# Editing an antibody Fv against a TscA family antitoxin

The target was a TscA family type II toxin-antitoxin system antitoxin from Mammaliicoccus lentus.

Target sequence: MDKHLKMKVSRVTEHLDKVVTNIEDCRTHYNIVTELGVTTEQYLEKVIQYISTSLRNVYFELEHESDDYQVINEVLKVLGTSLENKKESYQVTVLDVDGQHDEIESREQFLCGILEWAFNYIIENIDLEDYTECTS

Starting Fv, with each chain numbered sequentially: VH: EVQLVESGGGLMRPGGSLKLSCAASGFTFSKFAMSWVRQTPEKRLEWVAYITNYGYYIYYADTEKGRFTISRDNAKNTLYLQLSSLKIEDTAMYYCVRPKFTPKSTSYWGQGTSVTVSS VL: DIKMTQSPSSMYASLGERVTFTCKASQDIDNKLSWFQQRPGKSPKTLIYRASRLVDGVPSRFSGSGSGQDYSLTISSLEYEDMGVYFCLQYGYQPRTFGGGTKLELK

Computed backbone of the complex, before any changes:
Amino acid sequence: MDKHLKMKVSRVTEHLDKVVTNIEDCRTHYNIVTELGVTTEQYLEKVIQYISTSLRNVYFELEHESDDYQVINEVLKVLGTSLENKKESYQVTVLDVDGQHDEIESREQFLCGILEWAFNYIIENIDLEDYTECTS
Amino acid sequence: EVQLVESGGGLMRPGGSLKLSCAASGFTFSKFAMSWVRQTPEKRLEWVAYITNYGYYIYYADTEKGRFTISRDNAKNTLYLQLSSLKIEDTAMYYCVRPKFTPKSTSYWGQGTSVTVSS
Amino acid sequence: DIKMTQSPSSMYASLGERVTFTCKASQDIDNKLSWFQQRPGKSPKTLIYRASRLVDGVPSRFSGSGSGQDYSLTISSLEYEDMGVYFCLQYGYQPRTFGGGTKLELK
């Protein structure tokens, strides 16, 4: 039971870590996606779906209303919303040498941000060492 | 051990610009989100900006004009805050923060760097 | 932005006294509230997360309570090292916002 939950948490966090690392290496992701005939947006949506399924499996094993249960629930809500609220572009506010202005962000960039937010939110709010082997 | 060391503060006139730096050590910087928090002379704390580990998600607190830009250079283990169009109310101690809200670990705060804006 | 109203702004108290600070949010923050202590000349240090959970190593004389919009921090028996400024922080919504602080002074 306890070992089963630890394995599920370890798998989903490892996958999130790999996704975040692959986002940084856009060249590697771009080449793989292009060869498969799938757009980067489609790939990211499938990754979010997979991560959501894995987090849902963890969510159902956690103690109801525990701190970690609530953190995972919040991430699941944000990931679900990101898949349902499709737009061609997203506005973000930036400040640069020309002053404050809005920039247009593609859905690909938006989904990268959501995945990275999800990884960092989990890191900020969960002691992942509670779900790993004692050696780490 | 985690260390965050801010630098680049100073005395400025209104309308000026300044770039703050935060040197990070003792952890894998590129795996963590970072923030800037400032403390006014009246001791009020304000969360200024948040940036994820590769910068794909950035959030700024509401300011009168959104005059600040957070950035990071993971190769140099350094967090930045660009302050522009400085106002007297921007006078504060600026802290580099690694946020954490769990029982085993807390947010890590640097020592701060002082920014004074006066005419 | 969520407004965090913290009271009192300052307080004088004696060693051994029970003290309580309050923090009111402009909307429900679902217990995503943290309390920080800032001792003179030091950076802030987290005491409480999720409204009532003590960070490991924080003395048991500190306790947090509340829900929804209304939260409090209690020191059951004041010690000399407890002097400083106490802040609440909501971290449930971006931007994260602090209360105005409560300065605790020995009298």

Every structure and outcome here is a computed prediction about the interface, not an experimental measurement.

Trial 1. Heavy G55N/T102I changed Gly55 in CDR-H2, whose backbone hydrogen-bonded to the target's Glu116, and Thr102 in CDR-H3, which lay against target residues Asn125 to Asp127 and hydrogen-bonded to Asp127. The variant ranked far worse than the start. No reliable pose emerged, so the cause is uncertain, though isoleucine lacks threonine's hydroxyl and asparagine may have crowded the glycine site.

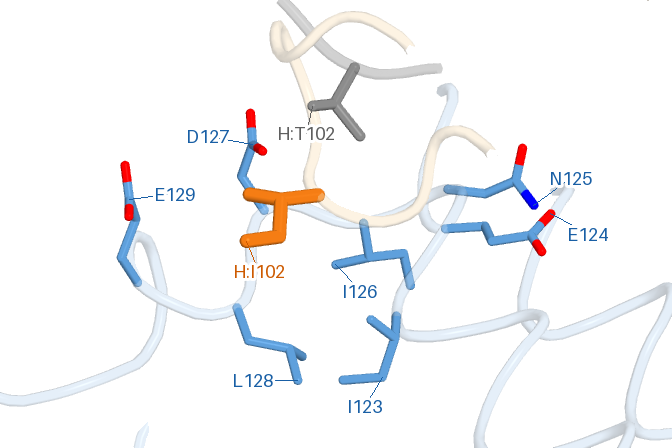
Heavy T102I overlaid on the earlier pose near target Asn125 to Asp127, with the old side chain gray, the new one orange and target residues blue. These views use one predicted model apiece and draw its polar contacts as dashes; a bond that most other predictions lack is treated as absent in the text.

Trial 2. Heavy Y50M/Y54I replaced CDR-H2 tyrosines: Tyr50 hydrogen-bonded to the target's Glu124, while Tyr54 rested on its Val20 and Thr21. The predicted effect was strongly negative. The model could not place this variant with confidence. Losing a hydroxyl, a broad packing surface or both could have been responsible.

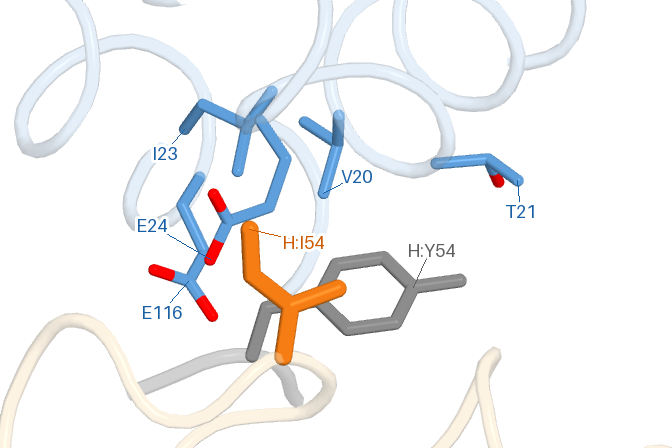
Heavy Y54I beside target Val20, Thr21 and Glu116.

Trial 3. Heavy A33N enlarged a CDR-H1 alanine whose backbone hydrogen-bonded to the target's Asn120. This was predicted to be very harmful. Asn33 bonded to target Glu124, but the pose shifted. Despite some new contacts, heavy Phe32 came off target Ile123 and heavy Asn53 lost its bond to Asn120. There was probably too little room for the larger side chain.

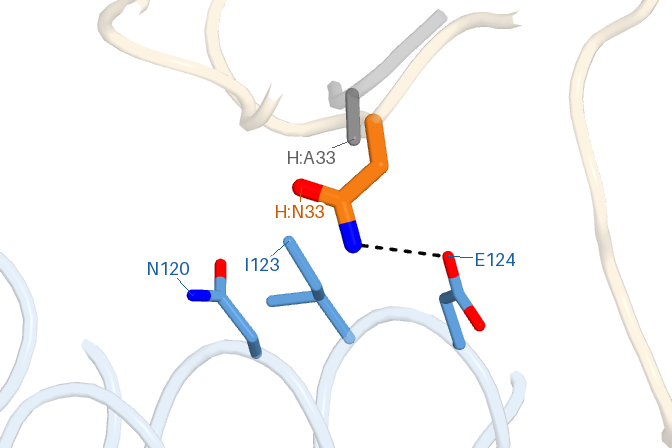
Heavy A33N near target Asn120, Ile123 and Glu124, with the old binder overlaid on the new pose.

Trial 4. Heavy G55Y/K100M changed the glycine beside the target's Glu116, along with Lys100 in CDR-H3, which hydrogen-bonded to the backbone of target Ile123 and Ile126. The result was a large predicted loss, with no dependable pose. Methionine cannot donate lysine's side-chain hydrogen bonds, and tyrosine may not have fitted at 55, but their effects could not be separated.

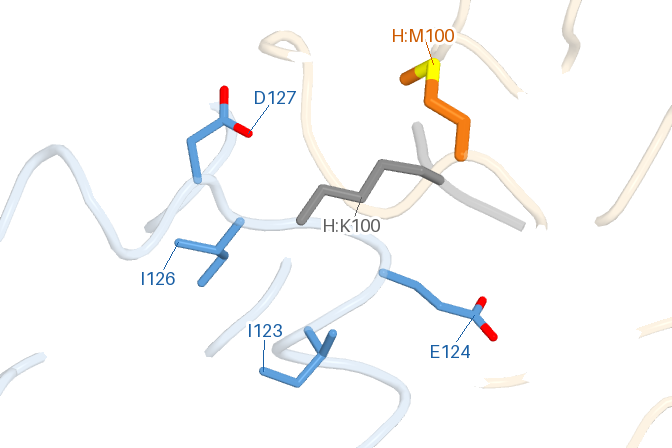
Heavy K100M overlaid on the earlier pose near target Ile123, Glu124 and Ile126.

Trial 5. Heavy Y56R/K104R replaced Tyr56 in CDR-H2, which lay against the target's Ile23, Cys112 and Glu116, and Lys104 in CDR-H3, which formed a salt bridge with its Asp130. The pair ranked better and became the best design so far. Arg56 kept the backbone bond to Glu116, added a salt bridge to target Glu105 and hydrogen-bonded to the backbone of Gln109. Arg104 preserved the Asp130 bridge. The added positive charge plausibly suited this acidic surface, although neither edit was tested alone here.

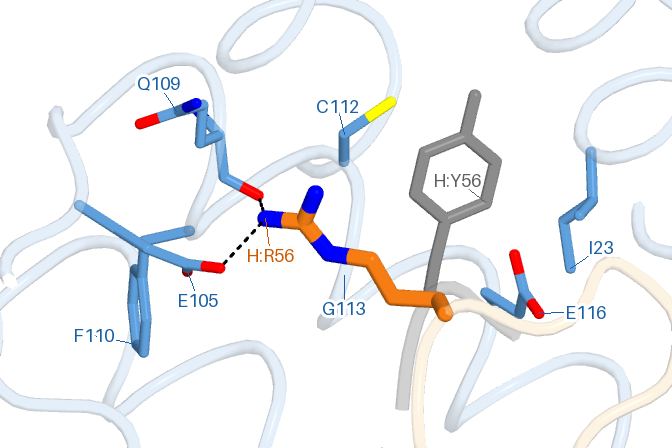
Heavy Y56R among target Ile23, Glu105, Gln109 and Glu116.

Trial 6. Heavy N53L altered a CDR-H2 asparagine that touched the target's Phe119 and hydrogen-bonded to its Asn120. The predicted effect was negative, and the edit was dropped. Leucine kept the packing but not the hydrogen bonds, and nearby heavy Gly55 lost its bond to target Glu116. A polar amide seemed to matter here, beyond simply filling the space.

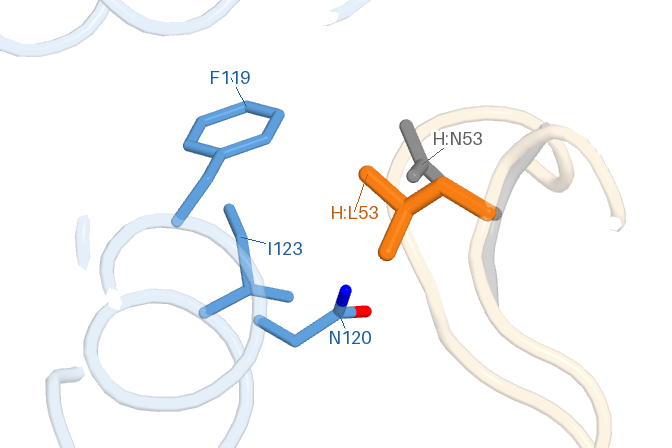
Heavy N53L near target Phe119 and Asn120, with the old binder overlaid on the new pose.

Trial 7. Heavy P99D was paired with light R53K. Pro99 in CDR-H3 sat against the target's Glu124, and Arg53 in CDR-L2 formed a salt bridge with its Asp67. The variant ranked far below the best design so far. Lys53 retained the bridge, whereas Asp99 only grazed Glu124. Charge repulsion and the loss of proline's rigidity were likely causes, though the light-chain edit may have contributed.

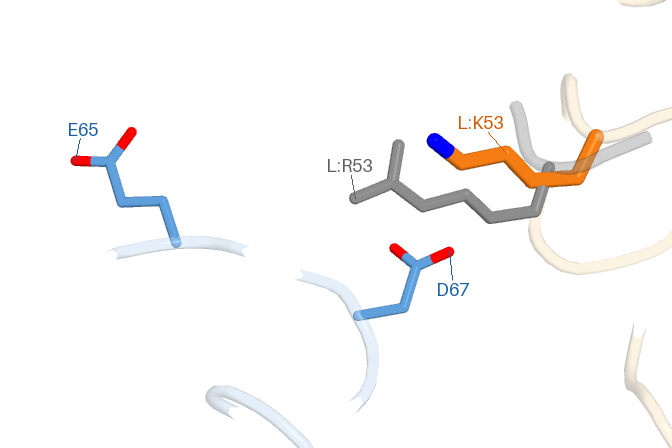
Light R53K beside target Glu65 and Asp67.

Trial 8. Heavy R56T shortened the arginine that reached the target's Glu105 and Gln109. It brought a large predicted loss. Threonine hydrogen-bonded to target Glu116 but gave up the longer-reaching contacts. The pose moved, and heavy Arg104 lost its bridge to target Asp130. A short, neutral side chain apparently could not hold this part of the interface.

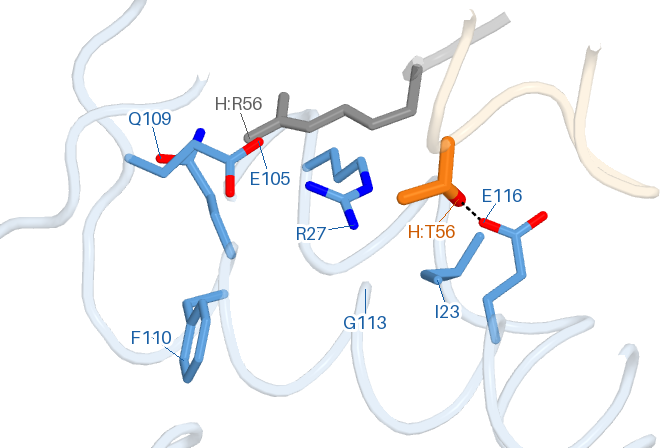
Heavy R56T with target Glu105, Gln109 and Glu116.

Trial 9. Heavy K100F and light R50H replaced the lysine bonded to the backbone of the target's Ile123 and Ile126 and a CDR-L2 arginine paired with its Asp67. Together they were predicted to be very harmful. No trustworthy pose was found. Phenylalanine has no side-chain donor and histidine is mostly uncharged, so either could have removed an anchor.

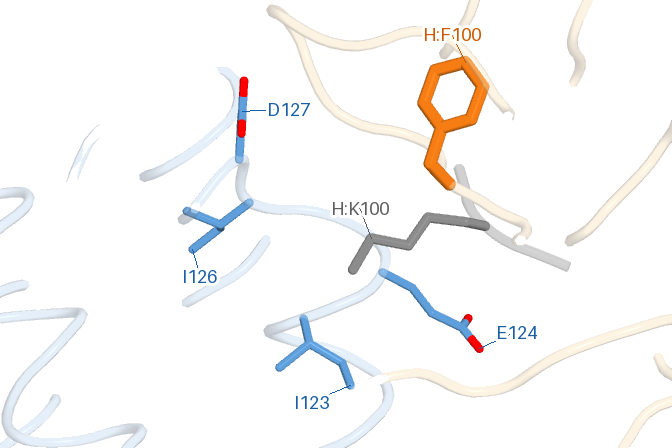
Heavy K100F near target Ile123, Glu124 and Ile126.

Trial 10. Heavy P103R/S105H changed CDR-H3 residues that only brushed the target's Asp127. The edits gave a predicted gain and were both carried forward. His105 lay against target Glu129 and hydrogen-bonded to it, while Arg103 remained peripheral. Light Arg50 also gained a bond to target Gln70. The histidine contact was the most visible explanation, but Arg103 could have helped through charge or loop shape.

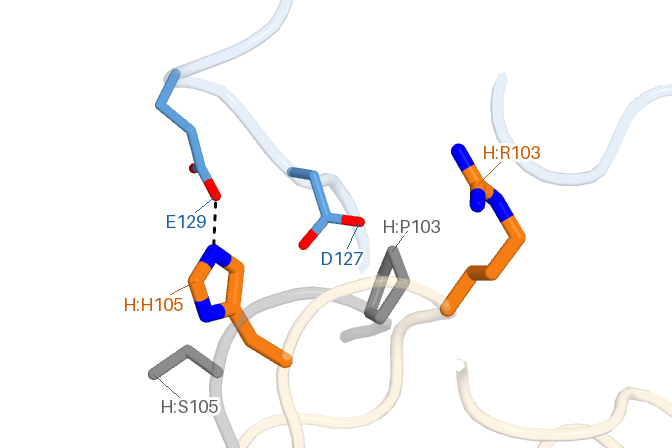
Heavy P103R/S105H beside target Asp127 and Glu129.

Trial 11. Heavy Y57F/R103K removed the hydroxyl from a CDR-H2 tyrosine resting on the target's Gly113 and exchanged the basic residue on the fringe of its Asp127. The pair was predicted to be harmless but no better, and was not kept. Both positions retained their contacts, suggesting that neither the hydroxyl nor arginine's particular shape mattered much.

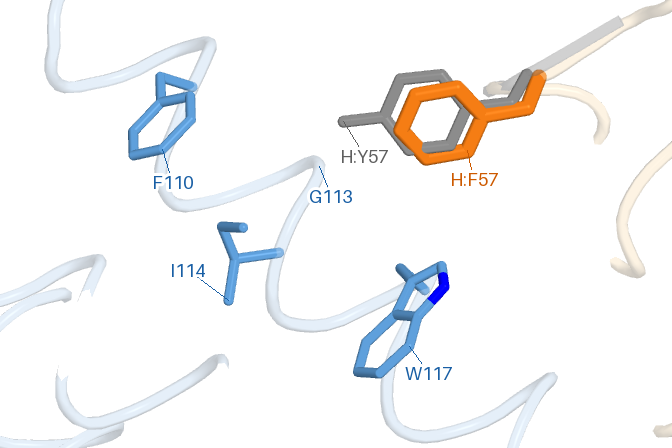
Heavy Y57F near target Gly113 and Trp117.

Trial 12. Heavy K100D/H105E put acids in place of the lysine bonded to the backbone of the target's Ile123 and Ile126 and the histidine bonded to its Glu129. This ranked much worse. Asp100 scarcely reached target Glu124, Glu105 of the heavy chain made no stable contact, and heavy Arg56 rearranged. Both acids probably suffered from replacing hydrogen-bond donors in an already negative region.

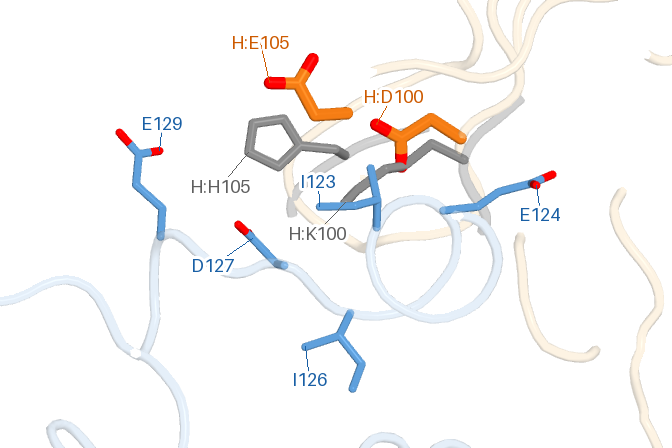
Heavy K100D/H105E near target Ile123, Glu124, Ile126 and Glu129.

Trial 13. Heavy Y57R replaced the tyrosine lying over the target's Gly113. The edit was predicted to be helpful, giving a new best design so far. Arg57 stayed on Gly113 and took over the salt bridge to target Glu105. Heavy Arg56 now lay against target Ile23 and Cys112, paired with Glu24 and Glu116. Adjacent arginines probably let the loop satisfy more of the surrounding acids.

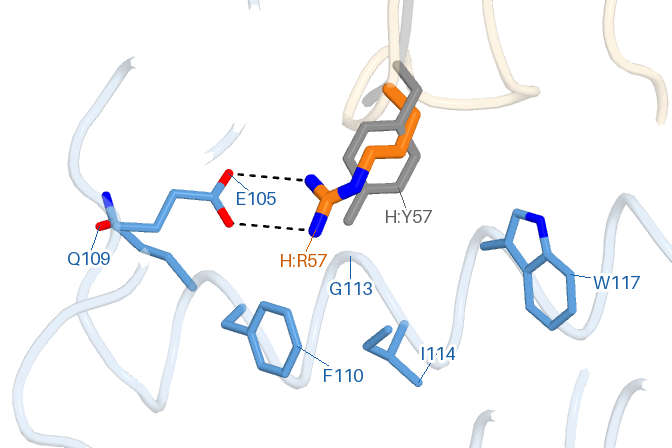
Heavy Y57R with target Glu105 and Gly113.

Trial 14. Heavy R56Y restored the original tyrosine in place of the arginine paired with the target's Glu24 and Glu116. The predicted effect was negative, so arginine stayed. Tyrosine packed against the same residues and kept the backbone bond to Glu116, but the salt bridges disappeared. This pointed to charge as arginine's advantage.

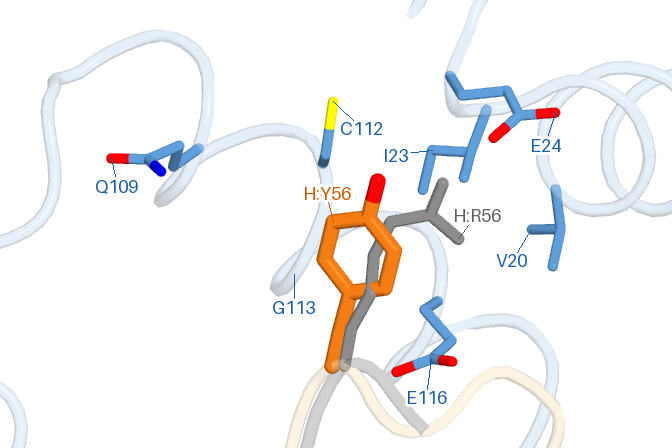
Heavy R56Y among target Ile23, Glu24, Cys112 and Glu116.

The best design overall came from trial 13 and carried heavy Y56R/Y57R/P103R/K104R/S105H. It ranked far better than the start, with a confidently predicted interface.

Final sequence: VH: EVQLVESGGGLMRPGGSLKLSCAASGFTFSKFAMSWVRQTPEKRLEWVAYITNYGRRIYYADTEKGRFTISRDNAKNTLYLQLSSLKIEDTAMYYCVRPKFTRRHTSYWGQGTSVTVSS VL: DIKMTQSPSSMYASLGERVTFTCKASQDIDNKLSWFQQRPGKSPKTLIYRASRLVDGVPSRFSGSGSGQDYSLTISSLEYEDMGVYFCLQYGYQPRTFGGGTKLELK

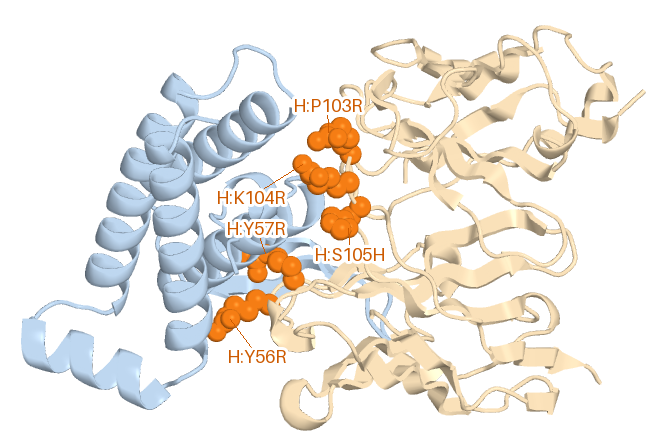
The final complex, with the target pale blue, the binder pale orange and side chains that differ from the start as orange spheres.

For this target, the predictions favor positive charge and hydrogen-bond donors facing its many acids. On the heavy chain, that means arginines at 56 and 57 for the target's Glu24, Glu116 and Glu105, a basic residue at 104 for its Asp130, and probably histidine at 105 for its Glu129. Light Arg50 and Arg53 cover target Asp67.

They also favor preserving the close fit along target Glu116 to Asp127, with a small residue at heavy 33 and a polar amide at heavy 53. Heavy Tyr50, Tyr54, Gly55, Pro99, Lys100 and Thr102 appear worth keeping, although each was changed only alongside another edit. The changes to avoid are acids in CDR-H3, a short neutral residue at heavy 56, extra bulk in tight positions, and hydrophobic replacements for side chains that hydrogen-bond to the target.